Target, 7,8-dihydroneopterin aldolase from Alphaproteobacteria: MKQKIFIENFKTFASIGVYEHEKKDKQEIIINLEIILKKNKNLILDKLNNVSDYGQFRKIILNVIDFTHYNLLETLCDEIVKKIIKIDSVKKVKIKITKPKAFKDCEVSVQFSNN

Starting nanobody (VHH), numbered sequentially along the chain: EVQLVESGGGLVQAGGSLGLSCSASGLLVKNNAMGWYRQAPGKQREFVARIYNDGVLNYADTVKGRFTISRDNAKNTVYLQMNSLKPEDTAVYYCSSLTEDDNRYWGQGTLVTVSS

Predicted complex (target, then binder):
Amino acid sequence: MKQKIFIENFKTFASIGVYEHEKKDKQEIIINLEIILKKNKNLILDKLNNVSDYGQFRKIILNVIDFTHYNLLETLCDEIVKKIIKIDSVKKVKIKITKPKAFKDCEVSVQFSNN
Amino acid sequence: EVQLVESGGGLVQAGGSLGLSCSASGLLVKNNAMGWYRQAPGKQREFVARIYNDGVLNYADTVKGRFTISRDNAKNTVYLQMNSLKPEDTAVYYCSSLTEDDNRYWGQGTLVTVSS
């Protein structure tokens, strides 16, 4: 059985950018995460461990954001993907991070995946 | 074993100042993200200030311009200087550390009471 987990339109604030004012204030970002789980996950037991599958991904995102300032969105994407792919049940990860206020007239996004 | 020990809490008059410190052992403050959070009675714990592992500072909007976070790497200690205190700042203040390996640690907290 193939299972996908989505975290959609996760709005948060992160310290991102190369300019000094970007180091003083957080910027709004929007995170969209798609995770493909490995086959044969046993869903018939209907058991929840201490950390739910979707709860742990959200927590990883917040911890990566809280650890350091990032000069590039690409670096933030890469760090999140690296940590999520280490989870035994995870087969594939796709992440898109958007800066909705990057310009007055458009948004900027970066997308990473591990394949 | 990681331990974070807060000190400096107490009763202070509105408009006054108070300095908190957080002594860390079992990790180096220079290598980790360090922060202060607070929890008022009946409310959720909220972010106050953070110093990222690379030294970049971050504040909640409610404390910008009044609070200053700093660290002394030689003493392995993090500080929170609180100026222009308001009754709304009354809370238990918690020191927090976050490691690169996603381990988060908390102190026991120190009570700050701001009287009107």

All structures and effects on binding here are computed predictions, not measurements.

## Round 1: R50K+Y52D

Both mutations are in the binder's CDR2. Arg50 forms a salt bridge with target Asp66, close to the like charge of target Lys26, while Tyr52 rests against target Ser15, Asp66, Phe67 and Thr68. Compared with the parent, here the starting design, the variant is predicted to bind far more weakly.

It cannot be placed reliably on the target. Trading a broad aromatic ring for a short acid near Asp66 could cost packing and add repulsion, though Lys50 may share the blame.

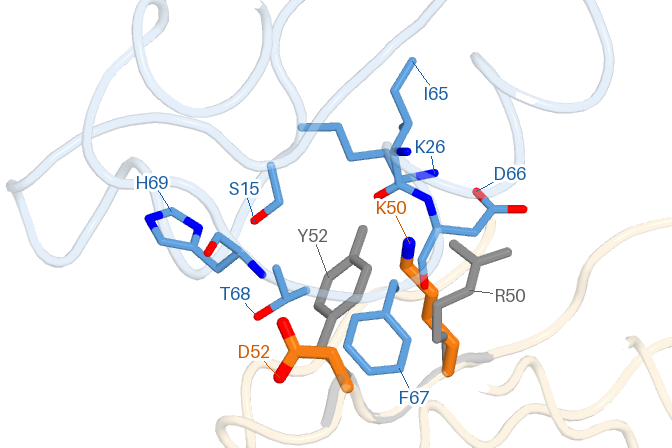
R50K+Y52D laid onto the parent's pose, with old side chains in gray, new ones in orange, and target residues, including Lys26, Asp66 and Phe67, in blue. Only one of the repeated predictions is pictured each time, with dashes for its possible hydrogen bonds; some don't hold up in repeat predictions, and the text doesn't count them.

## Round 2: N31A+N53Q

Asn31 in CDR1 only grazes target Phe67. Asn53 in CDR2 packs against that residue, pairs with it backbone to backbone, and hydrogen-bonds to target Thr68. The prediction for N31A+N53Q is severely impaired binding.

No dependable complex emerges. The longer glutamine may fit poorly where the backbones meet, but its effect cannot be separated from that of Ala31.

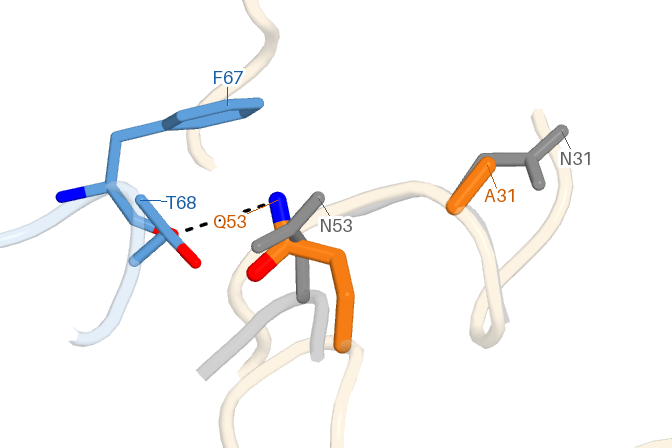
N31A+N53Q beside target Phe67 and Thr68.

## Round 3: A33I

The methyl group of CDR1 Ala33 sits against target Phe67. The computed verdict on A33I is that it strongly destabilizes binding.

The variant has no convincing bound position. Although isoleucine generally suits an aromatic neighbor, there is probably too little room here for its branched side chain.

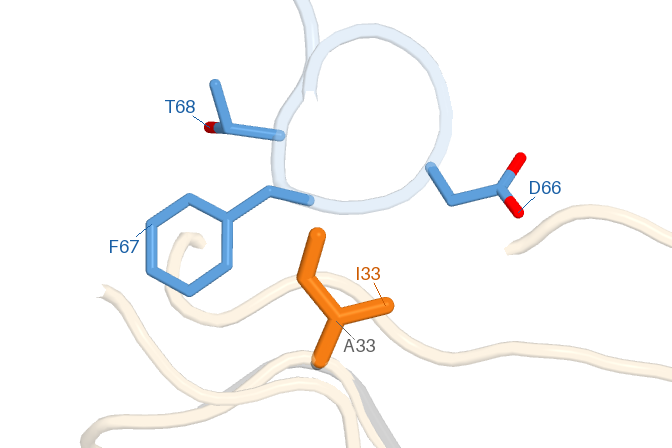
A33I laid onto the parent's pose, with target Asp66, Phe67 and Thr68.

## Round 4: D54S+L98F

Asp54 in CDR2 brushes target Thr68 and His69, and Leu98 in CDR3 lies against target Asn63, Asp66 and Phe67. As far as predicted binding goes, D54S+L98F is highly detrimental.

The new contacts are too uncertain to read. A rigid ring crowding the space that leucine fills is plausible, although neither mutation is tested alone.

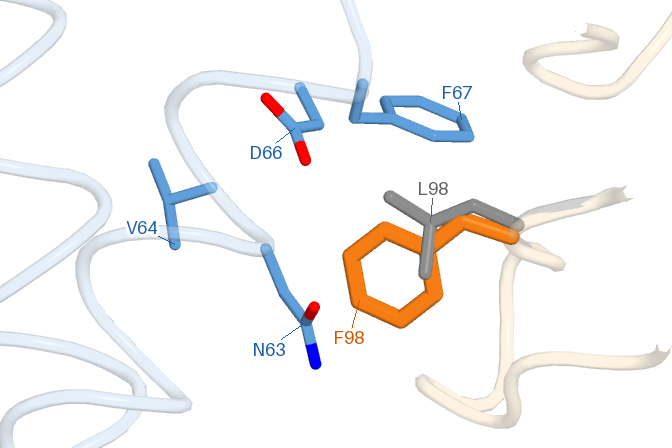
L98F laid onto the parent's pose, among target Asn63, Val64, Asp66 and Phe67.

## Round 5: Y52R+D54Y

Binder Tyr52 covers target Ser15 and Asp66 through Thr68, while binder Asp54 only just reaches target Thr68 and His69. With Y52R+D54Y, the predicted affinity falls sharply.

No trustworthy pose results. Flexible arginine may be a poor substitute for the packed ring, and tyrosine may be too large at position 54.

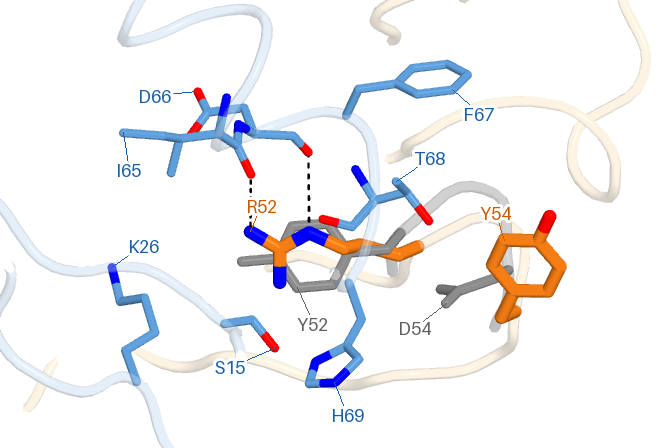
Y52R+D54Y near target Ser15 and Asp66 through His69.

## Round 6: V56P

Val56 in CDR2 nestles against target Lys23 and His69. When V56P is applied, binding is expected to weaken greatly.

The variant's placement is unresolved. Proline restricts the backbone and removes its amide hydrogen, so it could distort a loop that supplies much of the interface.

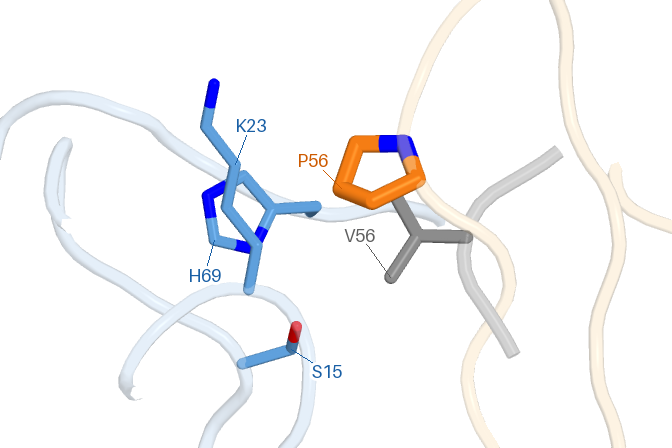
V56P with target Ser15, Lys23 and His69.

## Round 7: V56A+R104Q

Binder Val56 leans on target Lys23 and His69, and CDR3 Arg104 forms a salt bridge with target Asp66. Against the parent, still the starting design, this variant is predicted to bind more weakly.

Ala56 hardly reaches the valine's partners, and Gln104 leaves Asp66 for a glancing contact with target Lys59. Binder Glu100 also ends up near the like charge of target Glu79. Reduced packing, the lost link to Asp66 and repulsion may all contribute.

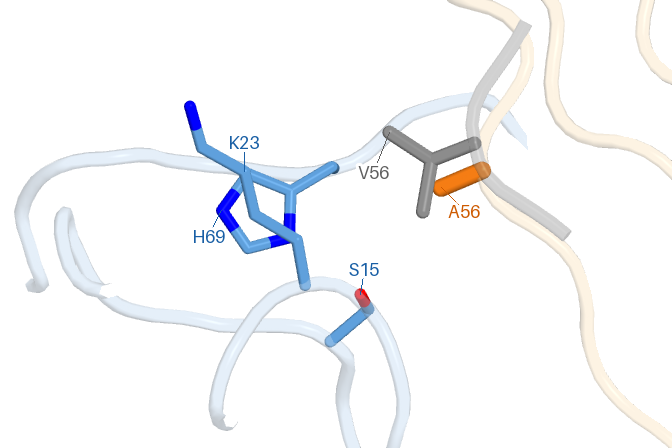
V56A with target Ser15, Lys23 and His69.

## Round 8: A33S+E100R

Binder Ala33 and CDR3 Glu100 both touch target Phe67, and Glu100 also makes a backbone hydrogen bond to target Lys83. The prediction for A33S+E100R is improved binding, and the variant becomes the parent.

Ser33 stays against Phe67 and adds a hydrogen bond to the backbone of target Asp66. Arg100 keeps the contacts that glutamate made. Serine seems to add a polar contact with little bulk, while the charge reversal might help near target Glu79. The gain belongs to the pair.

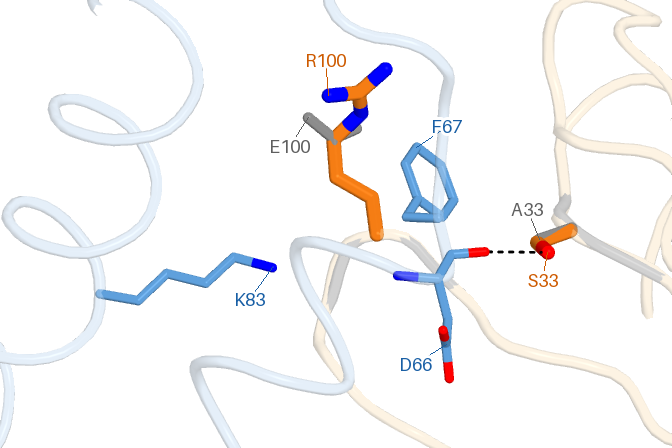
A33S+E100R with target Asp66, Phe67 and Lys83.

## Round 9: V56I

This mutation adds a carbon to binder Val56, which contacts target Lys23 and His69. The computed verdict is roughly neutral for binding, and the parent keeps valine.

Ile56 packs against the same residues. A branched aliphatic side chain appears to suit the spot, with no evident benefit from extra length.

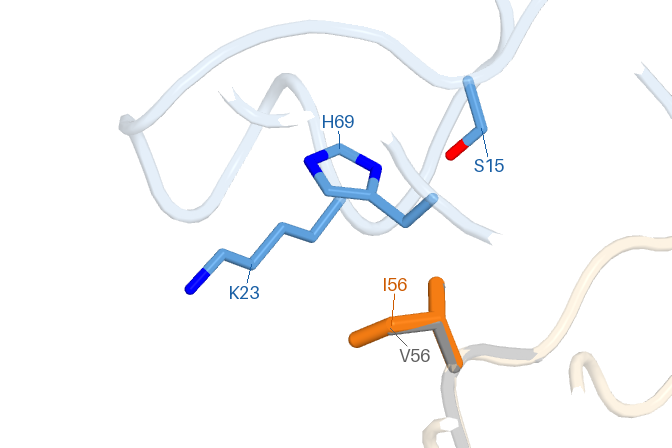
V56I with target Ser15, Lys23 and His69.

## Round 10: S33D+Y52F

Binder Ser33 bonds to the backbone of target Asp66 and touches Phe67. Binder Tyr52 lies across those residues and target Ser15 and Thr68. For predicted binding, S33D+Y52F is very detrimental.

There is no reliable complex to inspect. A carboxylate at position 33 cannot donate serine's hydrogen bond and may repel Asp66. Whether losing the tyrosine hydroxyl also matters remains open.

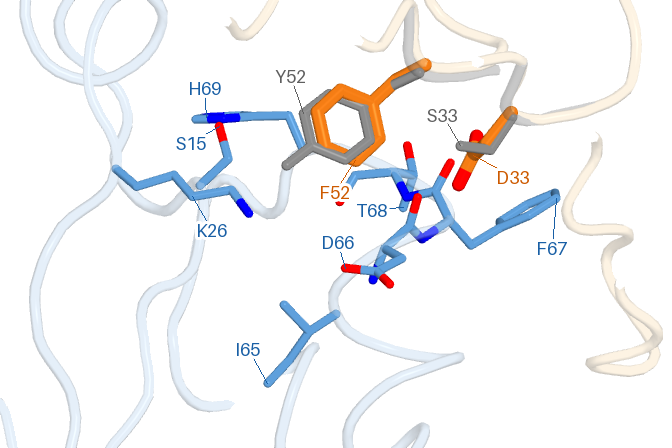
S33D+Y52F laid onto the parent's pose, near target Ser15, Asp66, Phe67 and Thr68.

## Round 11: D54N

Binder Asp54 makes only marginal contact with target Thr68 and His69. With D54N, the modelled affinity rises, and the mutation joins A33S+E100R in the parent.

Asn54 hydrogen-bonds to Thr68 and to the backbone of His69. The amide is about the size of the carboxylate but can donate hydrogen bonds as well as accept them, which likely lets it engage these neighbors without crowding.

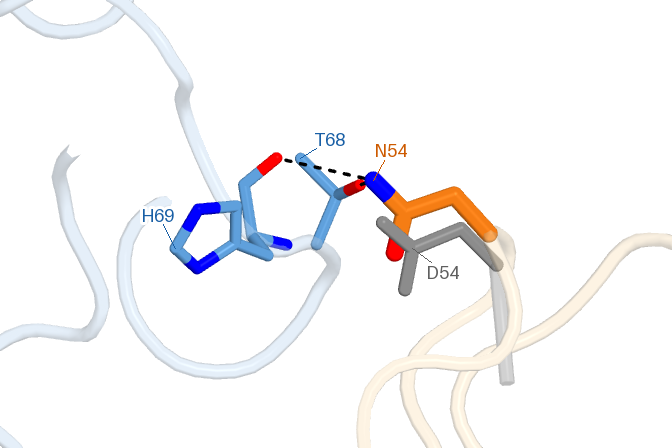
D54N beside target Thr68 and His69.

## Round 12: R50F

Binder Arg50 packs and forms a salt bridge with target Asp66, but also sits near positively charged target Lys26. When R50F is applied, the hold on the target is expected to weaken drastically.

No credible pose is found. Any relief of repulsion from Lys26 is apparently outweighed by losing the salt bridge or by putting a nonpolar ring between charged residues.

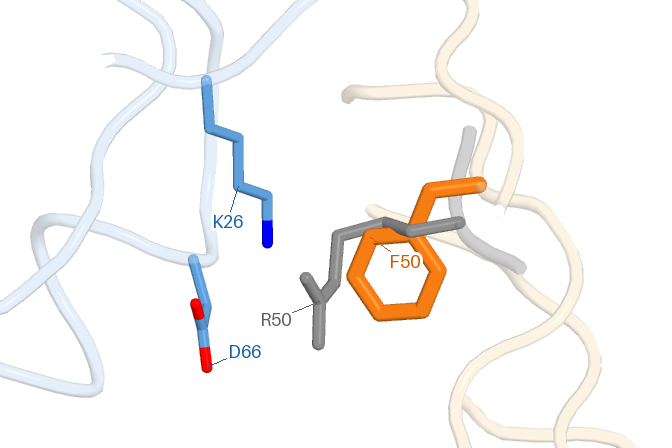
R50F with target Lys26 and Asp66.

## Round 13: N53V+D102T

Binder Asn53 hydrogen-bonds to target Thr68 and the Phe67 backbone. CDR3 Asp102 touches target Asn63 and forms a salt bridge with target Lys83. The variant and the parent are predicted to bind about equally, so the parent stays.

Val53 preserves the backbone pairing and packs against Phe67 and Thr68. Thr102 gives up the salt bridge but gains a backbone hydrogen bond to Asn63, while binder Arg100 loses its bond to Lys83. Gains and losses may cancel, suggesting that neither original side chain is indispensable.

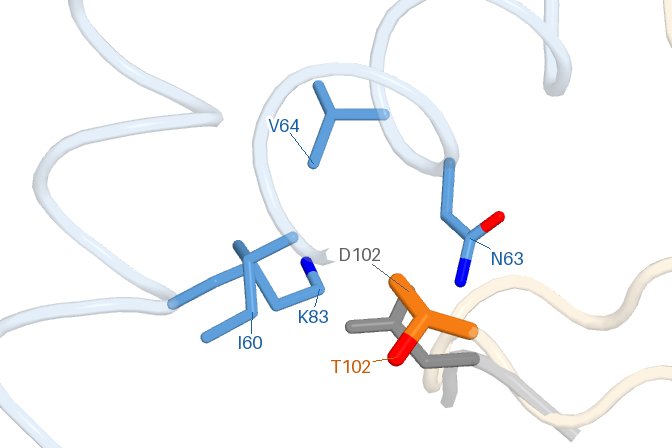
D102T among target Ile60, Asn63, Val64 and Lys83.

## Round 14: S33W+D102Q

Binder Ser33 meets target Phe67 and the Asp66 backbone, and binder Asp102 contacts target Asn63 and Lys83. The prediction for S33W+D102Q is greatly impaired binding.

The bound arrangement is uncertain. Tryptophan probably overfills position 33, in line with the isoleucine result, though removing the charge at position 102 may add to the loss.

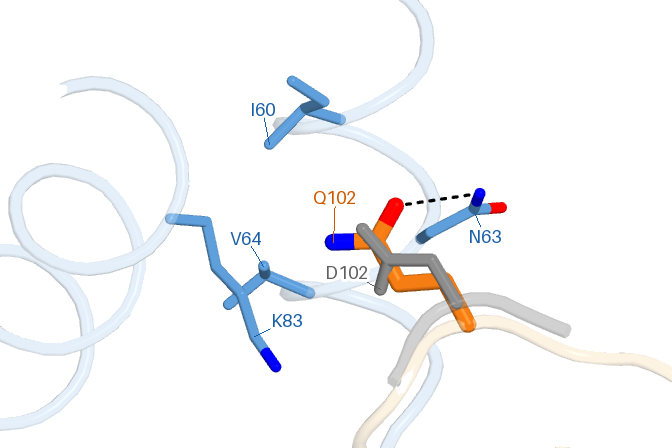
D102Q among target Ile60, Asn63, Val64 and Lys83.

## Round 15: S33N+R104Y

Both binder residues engage target Asp66, Ser33 by a hydrogen bond to its backbone and Arg104 by a salt bridge. The computed verdict on S33N+R104Y is strongly destabilizing for binding.

New contacts cannot be assigned with confidence. Even asparagine may be too big for position 33, but this round alone cannot tell the two mutations apart.

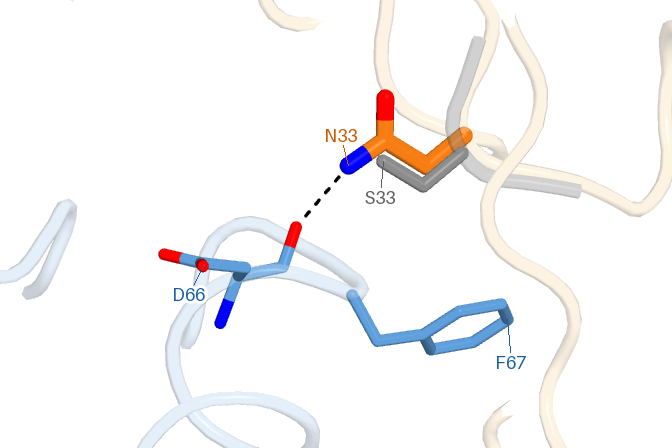
S33N beside target Asp66 and Phe67.

## Round 16: Y52P+R100K

Binder Tyr52 spans target Ser15 and Asp66 through Thr68. Binder Arg100 touches target Phe67 and bonds through its backbone to target Lys83. As far as modelled binding goes, Y52P+R100K is highly detrimental.

Lys100 retains arginine's contacts, but Pro52 packs only against Thr68. Binder Asn53 loses its backbone pairing and packing with Phe67, and binder Asp102 comes away from target Asn63. A new hydrogen bond from binder Arg50 to the Asp66 backbone and packing of binder Asn54 on target His69 do not compensate. The pattern suggests that proline disturbs the seating of CDR2.

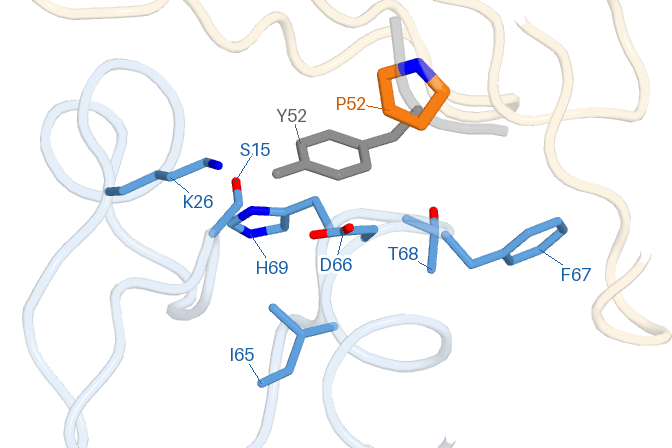
Y52P near target Ser15, Asp66, Phe67 and Thr68.

## Round 17: Y52N+D102F

Binder Tyr52 covers the target patch of Ser15, Asp66, Phe67 and Thr68, while binder Asp102 pairs with target Lys83 beside Asn63. With Y52N+D102F, the predicted affinity drops steeply.

Asn52 reaches Phe67 and Thr68 but no longer Ser15 or Asp66. Phe102 spreads over target Asn63, Val64, Phe67 and Lys83, without the salt bridge. Broader packing in CDR3 seemingly cannot replace what the pair removes.

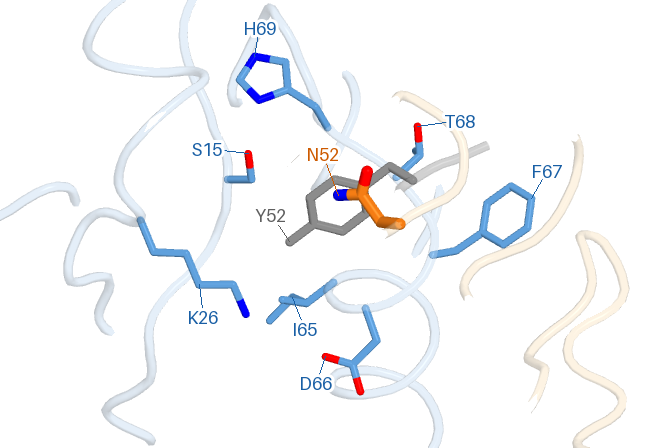
Y52N near target Ser15, Asp66, Phe67 and Thr68.

## Round 18: N58D+R104Y

In the parent, CDR2 Asn58 rests against target Lys26, and binder Arg104 forms its salt bridge with target Asp66. When N58D+R104Y is applied, binding is expected to strengthen. Both mutations are carried forward.

Asp58 keeps the packing and adds a salt bridge with Lys26, while Tyr104 holds Asp66 through a hydrogen bond. An acid plausibly suits a lysine that also lies near binder Arg50, although neither mutation is isolated. The tolerance of Tyr104 here points to S33N as the likelier problem in round 15.

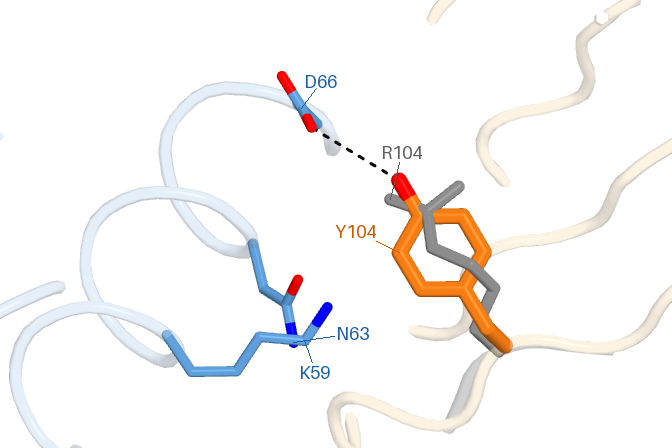
R104Y with target Lys59, Asn63 and Asp66.

## Round 19: Y52P

Binder Tyr52, still lying on target Ser15, Asp66, Phe67 and Thr68, is now mutated alone. Compared with the updated parent, the variant is predicted to bind far more weakly, so tyrosine stays.

Pro52 merely skims Asp66, Phe67 and Thr68. Binder Asn54 loses its hydrogen bonds to target Thr68 and His69, and binder Val56 no longer packs against target Lys23. Proline probably both removes the ring's packing and shifts the neighboring loop residues.

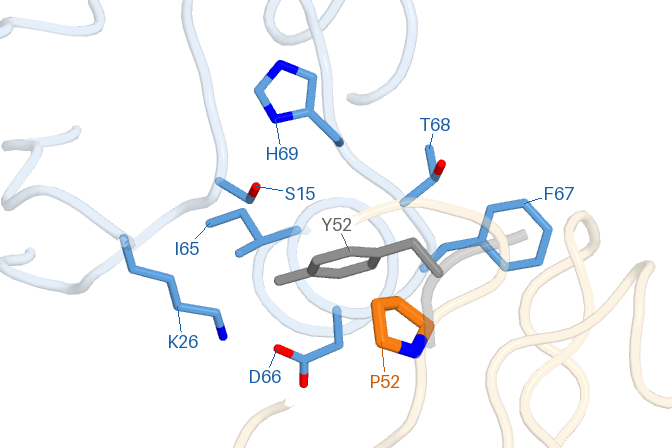
Y52P with target Ser15, Lys26 and Ile65 through His69.

## Final design

The best design carries A33S+D54N+N58D+E100R+R104Y. It is predicted to bind far better than the starting nanobody, and its interface is modelled with confidence.

Final sequence: EVQLVESGGGLVQAGGSLGLSCSASGLLVKNNSMGWYRQAPGKQREFVARIYNNGVLDYADTVKGRFTISRDNAKNTVYLQMNSLKPEDTAVYYCSSLTRDDNYYWGQGTLVTVSS

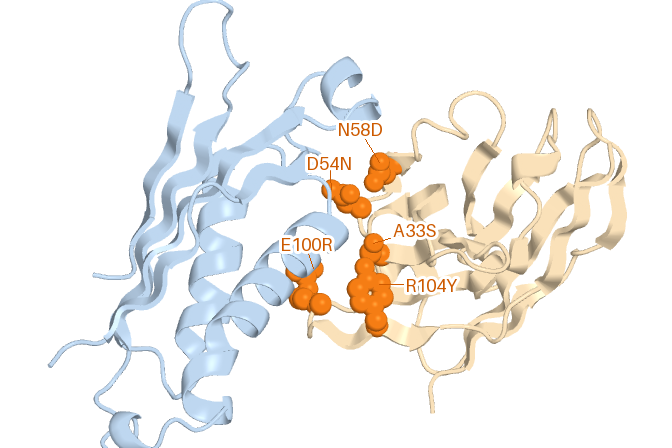
The whole final complex, with the target in pale blue, the binder in pale orange and the side chains that differ from the start as orange spheres.

## What the predictions favor

The predictions favor a binder that closely fits the target stretch from Asp66 to His69, mainly through CDR2. Binder Arg50 supplies a salt bridge to Asp66, Tyr52 provides broad aromatic packing, and the backbone at position 53 pairs with Phe67, whether the residue is asparagine or valine. A small amide suits position 54, the only gain traced to a single mutation, and valine or isoleucine suits position 56. Outside CDR2, target Phe67 is best met by a very small residue at binder position 33, where serine can also bond to the target backbone, and by Leu98.

Around this center, the favored design matches target lysines with acids, binder Asp58 to Lys26 and binder Asp102 to Lys83, while framework Lys64 pairs with target Asp25. CDR3 seems to allow some variation: Arg100 is part of a gain, Thr102 is part of a neutral change, and either arginine or tyrosine at position 104 reaches target Asp66.

The predictions argue against anything larger than serine at binder position 33, proline at 52 or 56, and phenylalanine at 50. Other replacements of Arg50 or Tyr52, glutamine at 53, a ring at 54 or 98, and shortened side chains at 56 and 104 also look risky, though that evidence comes only from paired mutations.